Nanobody substitutions against a DUF6756 family protein

Target, a DUF6756 family protein from a Pelagibius species (possibly a single domain): MNTDLLANLRATVETLPAVKELESAKAQALVDNIAQKYVRDRGCIWWWENLAVAARTIDYGDSGAFGTIVKLTGPNPVVSLIVSDDEPEPWPVFKGPLSDVLHVVGEQWFFEYLLVDETENWCIFDTHHNRLVIAGDL

Starting nanobody: DVQLVESGGGVVQPGGSLRLSCVASGYPASSDIVGWYRQAPGKEREKVAHIIGYVYIYYADSAKGRFTISRDESKNTVYLQMNSLRPEDTAAYYCRARNNSRPEGYWGQGTLVTVSS

The predicted pose of the binder on its target:
């Protein structure tokens, strides 16, 4: 894991009481559930290239991802932020309202991540190709 | 070619109001994060207010209840309405626009706000 990224994420989260970093076992359980439901080859660095389910892509280009994410998810759901960052597992996970989670992401240099809804019914991958890859019921 | 140009700064008495404007050119009208920072002499630049994803608004504790950020996409303009100004609000105010795809973002040149009696 990029230690500068992780330190910066945690510093931002410290200012946002509604955002929690999940304990390692809970983070791993969530990541395991998502891999089981959506991913064909979990050993790949980029899960969004290896989905076991149909996926939708949206190119956001220079417009940025956040407006598109907000439009897709509707009013401020609770989500989990999985910090994949082109790294193999394990990945840190942060949970909170979408508004606060996007604030955390937006304070950083770009990194790859995925968002998962609270019931694990969908996930959104923000890719280094300036596109979102969306799986599940969204 | 991206430029952010702030205006609306000036000298006001304590308790007064100012409206800052930031006009963007050469940048797409939609940016994921737009906001205002300020820097007082001898201090580090600090966040004042942001709009995230066009809908989520954040204020620093020092700005809550007194400042209002808003955005007019049709004019590529971000506003900061500052009410009940205090001497400690004296600073250069900077507009910033960024997307998660361009992490460095863009900054304006700054506009000076002086609050003194």
């Amino acid at each position: 894991m990029n230690t500068d990224l992780l330190a910066n994420l945690r510093a931002t989260v410290e200012t946002l009481p509604a955002v929690k970093e999940l304990e390692s076992a809970k983070a791993q359980a969530l990541v395991d559930n998502i891999a089981q439901k959506y991913v064909r080859d979990r050993g790949c660095i980029w899960w969004w290239e290896n989905l076991a389910v149909a996926a939708r892509t949206i190119d956001y280009g220079d417009s940025g991802a956040f407006g598109t994410i907000v439009k897709l998810t509707g009013p401020n759901p609770v989500v989990s932020l999985i910090v994949s960052d082109d790294e193999p597992e394990p990945w840190p996970v942060f949970k909170g309202p979408l508004s606060d989670v996007l604030h955390v992401v937006g304070e950083q240099w770009f990194f790859e991540y995925l968002l998962v809804d609270e019931t694990e019914n969908w996930c959104i991958f923000d890719t280094h190709h300036n596109r979102l890859v969306i799986a599940g019921d969204l | 070619d991206v430029q952010l140009v702030e205006s609306g700064g000036g000298v006001v008495q304590p308790g007064g109001s100012l409206r800052l404007s930031c006009v963007a050119s050469g940048y797409p009208a939609s940016s994921d994060i737009v906001g205002w920072y300020r820097q007082a002499p001898g201090k580090e630049r600090e966040k004042v207010a942001h709009i995230i994803g066009y809908v989520y608004i954040y204020y620093a504790d020092s700005a809550k209840g007194r400042f209002t950020i808003s955005r007019d996409e049709s004019k590529n303009t971000v506003y900061l309405q500052m009410n009940s100004l205090r001497p400690e609000d004296t600073a250069a105010y900077y507009c910033r626009a960024r997307n998660n795809s361009r992490p460095e973002g863009y900054w304006g040149q700054g506009t000076l706000v002086t609050v003194s009696s």

The site comprised two helical stretches of the target, around F66 and H103, and the loops carrying D62 and W109. Binder D32 and I33 in CDR1 sat against target F66, CDR2 covered target V70, S99, L102 and H103, and CDR3 reached both loops. Numbering is sequential along each chain and follows no antibody scheme.

All structures and effects described here were computed, and none was measured experimentally. Each variant introduced binder substitutions into the parent sequence, meaning the best design up to that point, and was compared with it.

1. Y56G and Y58F, both in CDR2, greatly reduced predicted binding. Binder Y56 had rested against target V70, N76, S99 and L102, while Y58 had hydrogen-bonded to target S99 and D100. The variant could not be placed reliably on the target. Removing the ring at 56 was a plausible cause, although the two substitutions were not separated here.

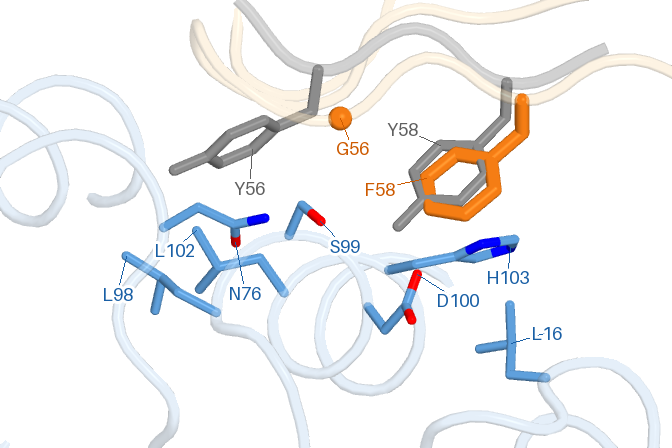
Y56G and Y58F near target N76, S99, D100 and H103, with old side chains in gray, new ones in orange and target residues in blue. Here and below, any dashes link polar atoms that lie close in one sampled model; the text counts only contacts that most of the models share.

2. N100Q in CDR3 improved predicted binding. The asparagine had hydrogen-bonded to target D126 and the A65 backbone. Glutamine instead bonded to the backbone of target V105 and W109, lay against V105 and F110, and made a main-chain hydrogen bond with F110. Its extra methylene probably let the amide reach better-placed partners. This variant became the parent sequence.

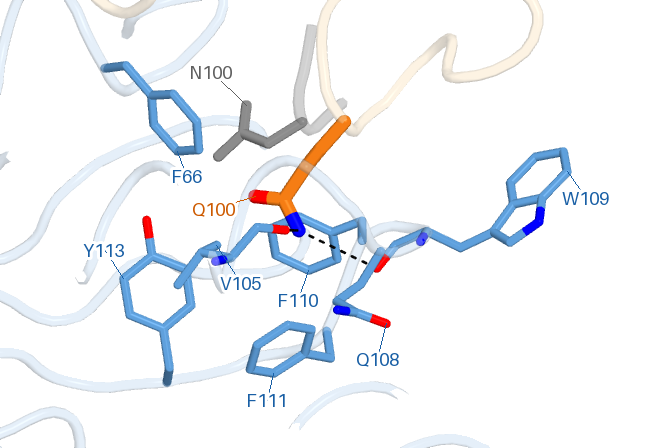
N100Q among target F66, V105, W109 and F110.

3. With D32G, G53F, Y56H and S101F, spread over all three CDRs, predicted binding was sharply reduced. In the parent, binder D32 had hydrogen-bonded to the backbone of target A65 and F66, G53 had grazed the same helix, and Y56 had covered the patch around target V70. No dependable complex emerged, so lost bonds and crowding by a new ring remained only possible explanations.

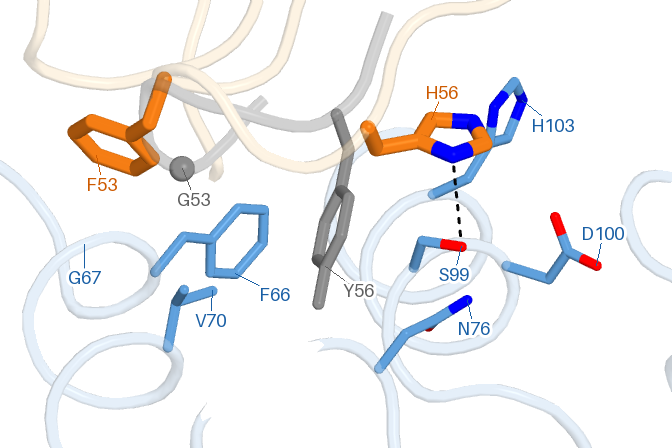
Y56H and G53F beside target F66, G67, V70 and N76.

4. Combining S30T, Y54H, Y56N and S101V reduced predicted binding by a wide margin. Binder S30 had touched target S63, Y54 had lain over target G67, and S101 had hydrogen-bonded to target N130. The new contacts could not be assigned with confidence. A small, polar asparagine at 56 may have been a poor cover for target V70, L98 and L102.

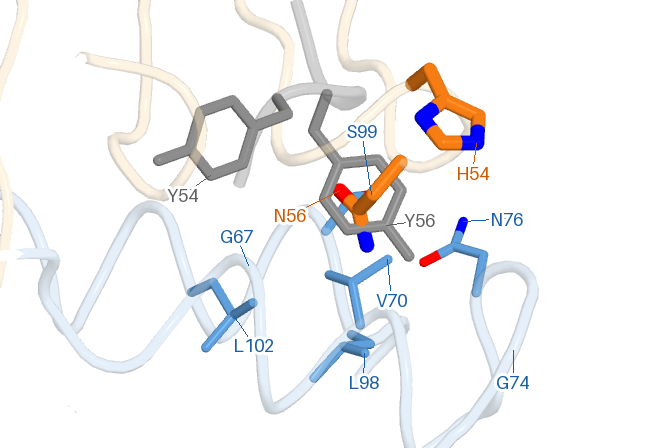
Y56N and Y54H with target G67, V70, N76 and L98.

5. H50P, Y54R, Y56I and S101I left predicted binding greatly reduced. Proline could not supply the side-chain hydrogen bond from binder H50 to target H103 and might have distorted CDR2, while isoleucine offered less reach than the ring at 56. With no reliable model of the complex, the loss could not be traced to one substitution.

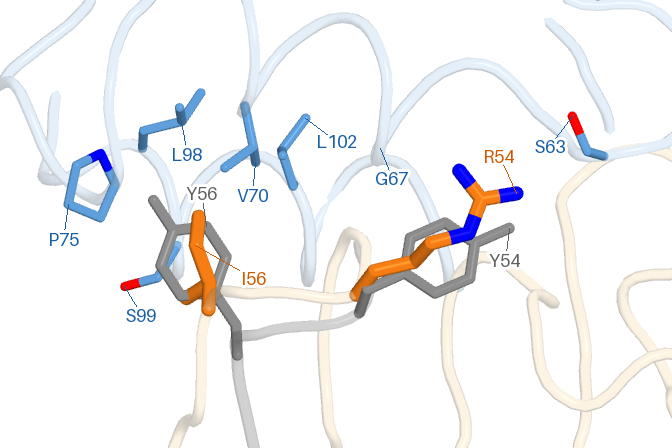
Y56I and Y54R near target S63, G67, V70 and L98.

6. After S31T, V55T and Y56E, predicted binding was much reduced. Binder S31 had only brushed target S63, but V55 and Y56 had both leaned on target V70. The variant's placement was uncertain. Bringing a hydroxyl and a negative charge to that largely nonpolar patch would be expected to cost hydration with little in return.

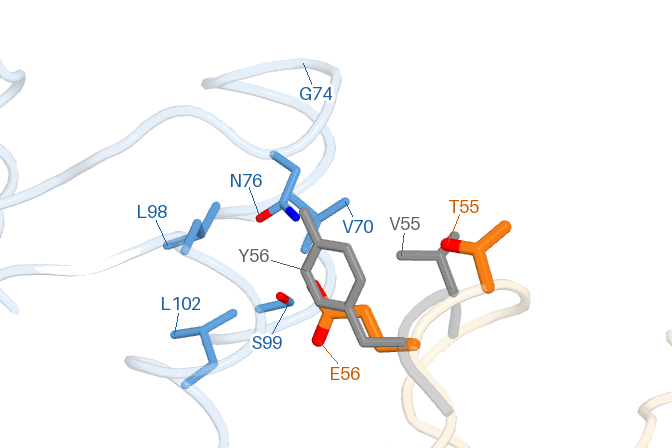
Y56E and V55T, overlaid on the earlier design's pose, with target V70, N76, L98 and L102.

7. Y58F in CDR2 and N99T in CDR3 together improved predicted binding. Binder F58 gave up the tyrosine's hydrogen bonds to target S99 and D100 and settled against S99 and H103. Binder T99 dropped the asparagine's bond to the target D62 backbone and contacted S63 as well as G64. Those hydrogen bonds were apparently dispensable, though neither substitution could be credited alone. Both were carried forward.

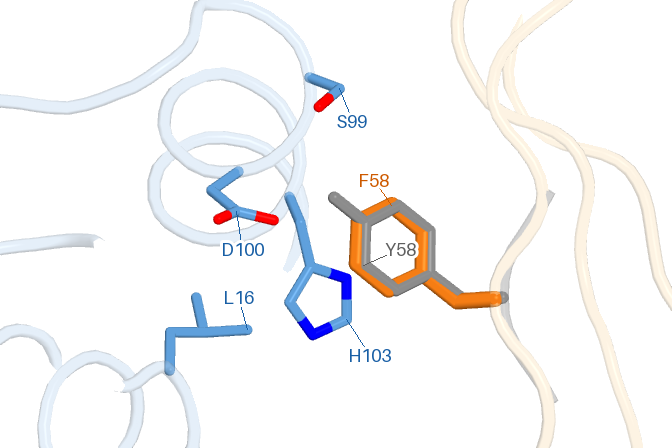
Y58F beside target L16, S99, D100 and H103.

8. The variant carrying D32P, I33L, Y56F and F58L showed strongly reduced predicted binding. It altered both CDR1 residues that had met target F66 and both CDR2 rings around target S99, and it yielded no trustworthy arrangement of the two proteins. Proline lacked the aspartate's hydrogen-bonding groups and leucine lacked the flat face of binder F58, but the individual costs were unresolved.

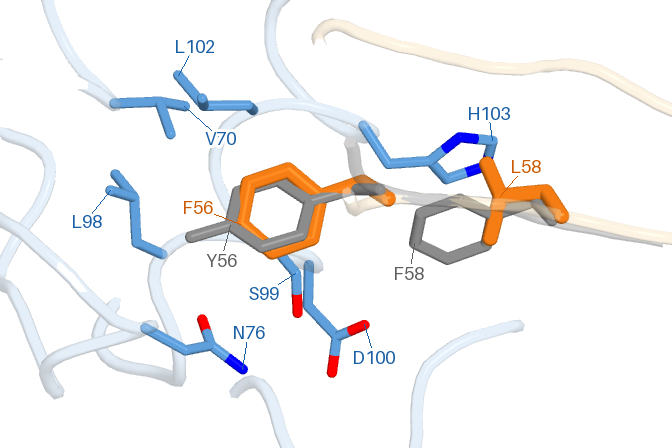
Y56F and F58L, overlaid on the earlier design's pose, with target V70, N76, S99 and H103.

9. S101G and P103N in CDR3 left predicted binding essentially unchanged. Binder S101 had only skimmed target F110 and N130, and glycine still skimmed F110. Asparagine at 103 lay against target W109 as proline had, while binder F58 lost its contact with target S99. The similar CDR3 contacts probably accounted for the neutral result, and the parent sequence was retained.

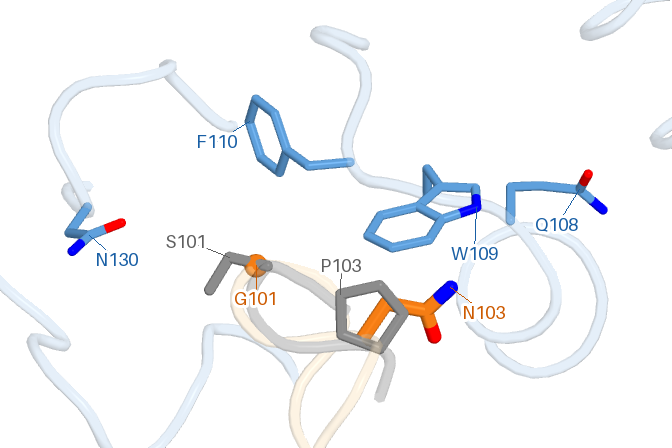
P103N and S101G near target Q108, W109, F110 and N130.

10. I33V alone, in CDR1, greatly reduced predicted binding. Isoleucine had pressed against target F66, whereas valine, one carbon smaller, scarcely reached F66 or G106. Binder H50 also lost its hydrogen bond to target H103, and binder Y56 and T99 lost contact with target L102 and S63, respectively. The wider changes suggested that a close fit at 33 helped seat all three loops.

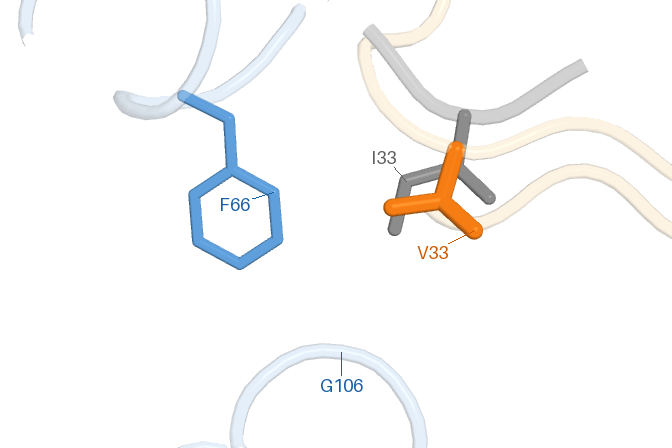
I33V with target F66 and G106.

11. With I52L, Y56F and P103N, predicted binding was improved. Binder L52 kept the contacts with target F66, L102 and H103. Binder F56 stayed on target V70, N76, L98 and S99, without the hydrogen bond to N76 or the contact with L102, which implied that the ring mattered more than the hydroxyl. Binder N103 added a bond to the target Q108 backbone, and CDR1 gained contacts with target D62 and S63. All three substitutions entered the parent sequence, their separate contributions unknown.

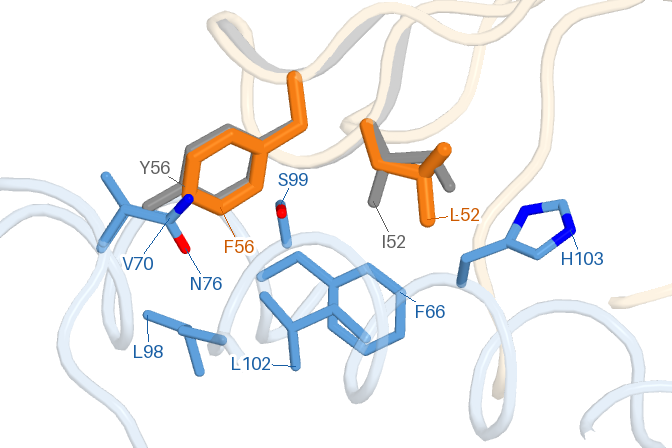
Y56F and I52L among target F66, V70, N76, L102 and H103.

12. G105E in CDR3 caused a large reduction in predicted binding. Glycine had made no consistent contact, and glutamate now lay on target W109. Binder R98 and N103 gained contacts along that loop, but binder Y27, P28 and S30 lost theirs with target D62 and S63. In this parent, closer engagement of one target loop may have come at the expense of the other.

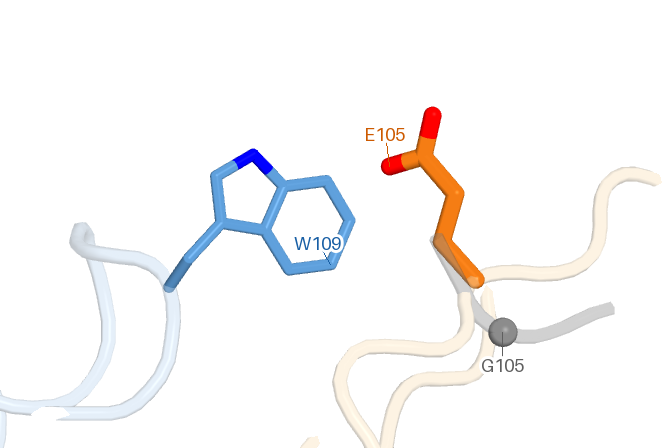
G105E beside target W109.

13. L52V, Y54G, R98F and G105E jointly improved predicted binding. Binder V52 still met target F66, L102 and H103, while G54 gave up the contact with target G67. At 98, a salt bridge to target E107 and a bond to the G106 backbone gave way to a ring against target Q108 and W109. Binder E105 only grazed that tryptophan, and binder I33 and Q100 both gained contact with target G106. The CDR1 contacts lost in variant 12 were lost again, so they could not fully explain that result. Aromatic packing at 98 may have compensated, but it was not tested alone. All four substitutions were kept.

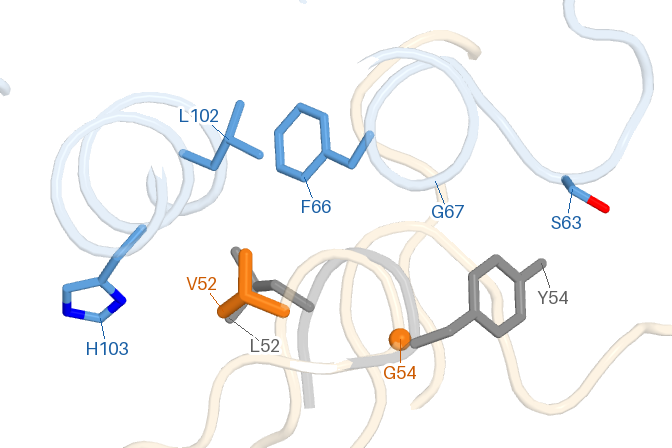
L52V and Y54G near target F66, G67, L102 and H103.

14. For P28A, S31A, I57L and T99Y, predicted binding was about unchanged. Binder positions 28, 31 and 57 had little or no contact before or after. Tyrosine at 99 touched target D62, S63 and G64 as lightly as threonine had. Gains by binder S30 and R102 perhaps offset losses by Q100 and S101. The parent sequence stayed in place.

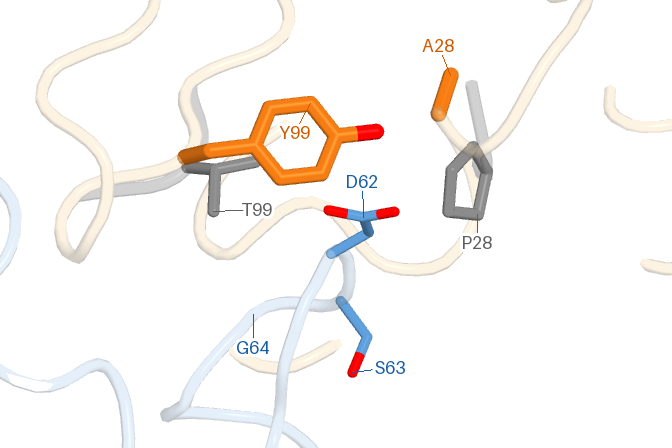
T99Y and P28A with target D62, S63 and G64.

15. S31Q with F58L reduced predicted binding. Binder position 31 lost only a glancing contact with target S63. Binder F58 had spanned target S99, D100 and H103, but leucine reached only H103, and the hydrogen bond from binder H50 to that histidine disappeared. Loss of the ring seemed the likelier cause, although it was not isolated.

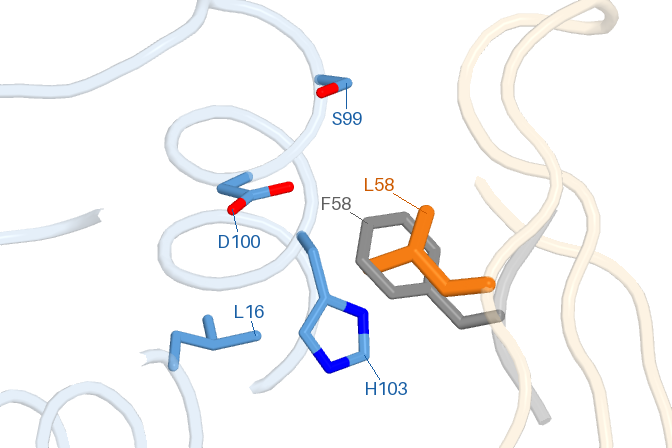
F58L beside target L16, S99, D100 and H103.

16. D32E, F58Y and F98I severely reduced predicted binding. The longer acid at 32 kept the backbone bond to target A65 but lost the one to F66. Binder Y58 made no lasting contact, and I98 left target Q108 and W109, merely brushing G106 and E107. A new salt bridge from binder R96 to target E107 evidently did not make up for losses across three loops.

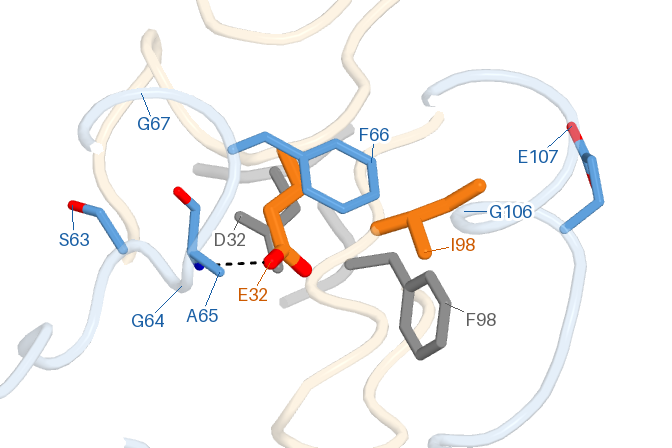
D32E and F98I near target G64, A65, F66, G106 and E107.

17. With H50K, F98I, T99L and E105A, predicted binding was greatly reduced. Binder K50 kept a hydrogen bond to target H103 and paired with target E107, but framework K47 lost its own salt bridge to that glutamate. Binder L99 rested on target S63, while binder I98, Q100 and A105 all lacked the parent's side-chain contact with target W109. As in variant 16, weaker coverage of the tryptophan was a reasonable but unproven explanation.

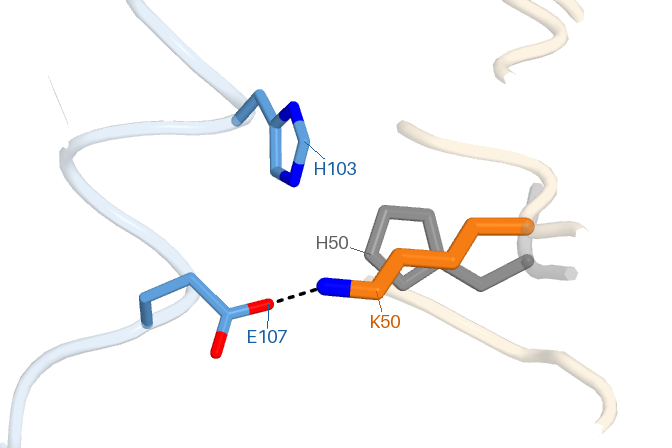
H50K with target H103 and E107.

The best design was variant 13, whose predicted binding was greatly improved over the starting nanobody and whose interface was modelled with confidence. Relative to the start, it carried I52V, Y54G, Y56F, Y58F, R98F, N99T, N100Q, P103N and G105E.

Final sequence: DVQLVESGGGVVQPGGSLRLSCVASGYPASSDIVGWYRQAPGKEREKVAHIVGGVFIFYADSAKGRFTISRDESKNTVYLQMNSLRPEDTAAYYCRAFTQSRNEEYWGQGTLVTVSS

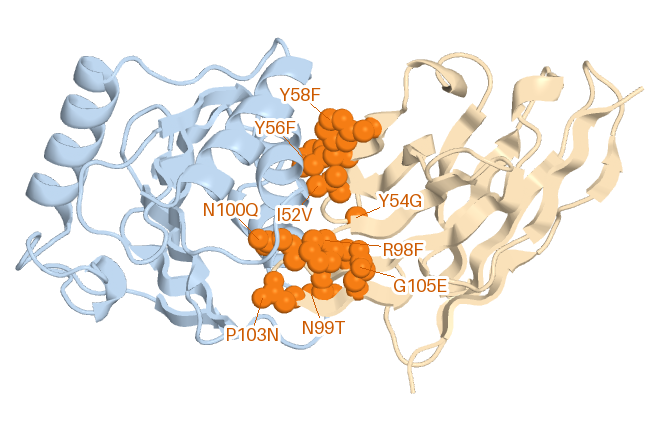
The whole final complex, with the target in pale blue, the binder in pale orange and side chains that differ from the start as orange spheres.

On the target's helices, the predictions favored close nonpolar packing supported by a few polar contacts. Binder D32 bonded to the backbone of target A65 and F66, and I33 packed against the F66 ring. Position 52 met the same ring with isoleucine, leucine or valine. Binder V55 and an aromatic residue at 56 covered target V70, while phenylalanine at 58 spanned target S99, D100 and H103, with no apparent need for a hydroxyl on either ring. Binder H50 and K47 supplied polar partners for target H103 and E107.

At the target's W109 loop, the predictions favored glutamine at binder position 100, the only improvement shown by a single substitution, with its amide reaching the target backbone. An aromatic ring at 98 and asparagine at 103 belonged to favorable combinations, and binder R102 paired with target D62 in the other loop. The clearest things to avoid were shortening binder I33 to valine and introducing G105E without its companions from variant 13. On the weaker evidence of combined substitutions, the predictions also disfavored replacing binder D32, putting small, polar or aliphatic residues at 56, and exchanging the rings at 58 and 98 for aliphatic side chains.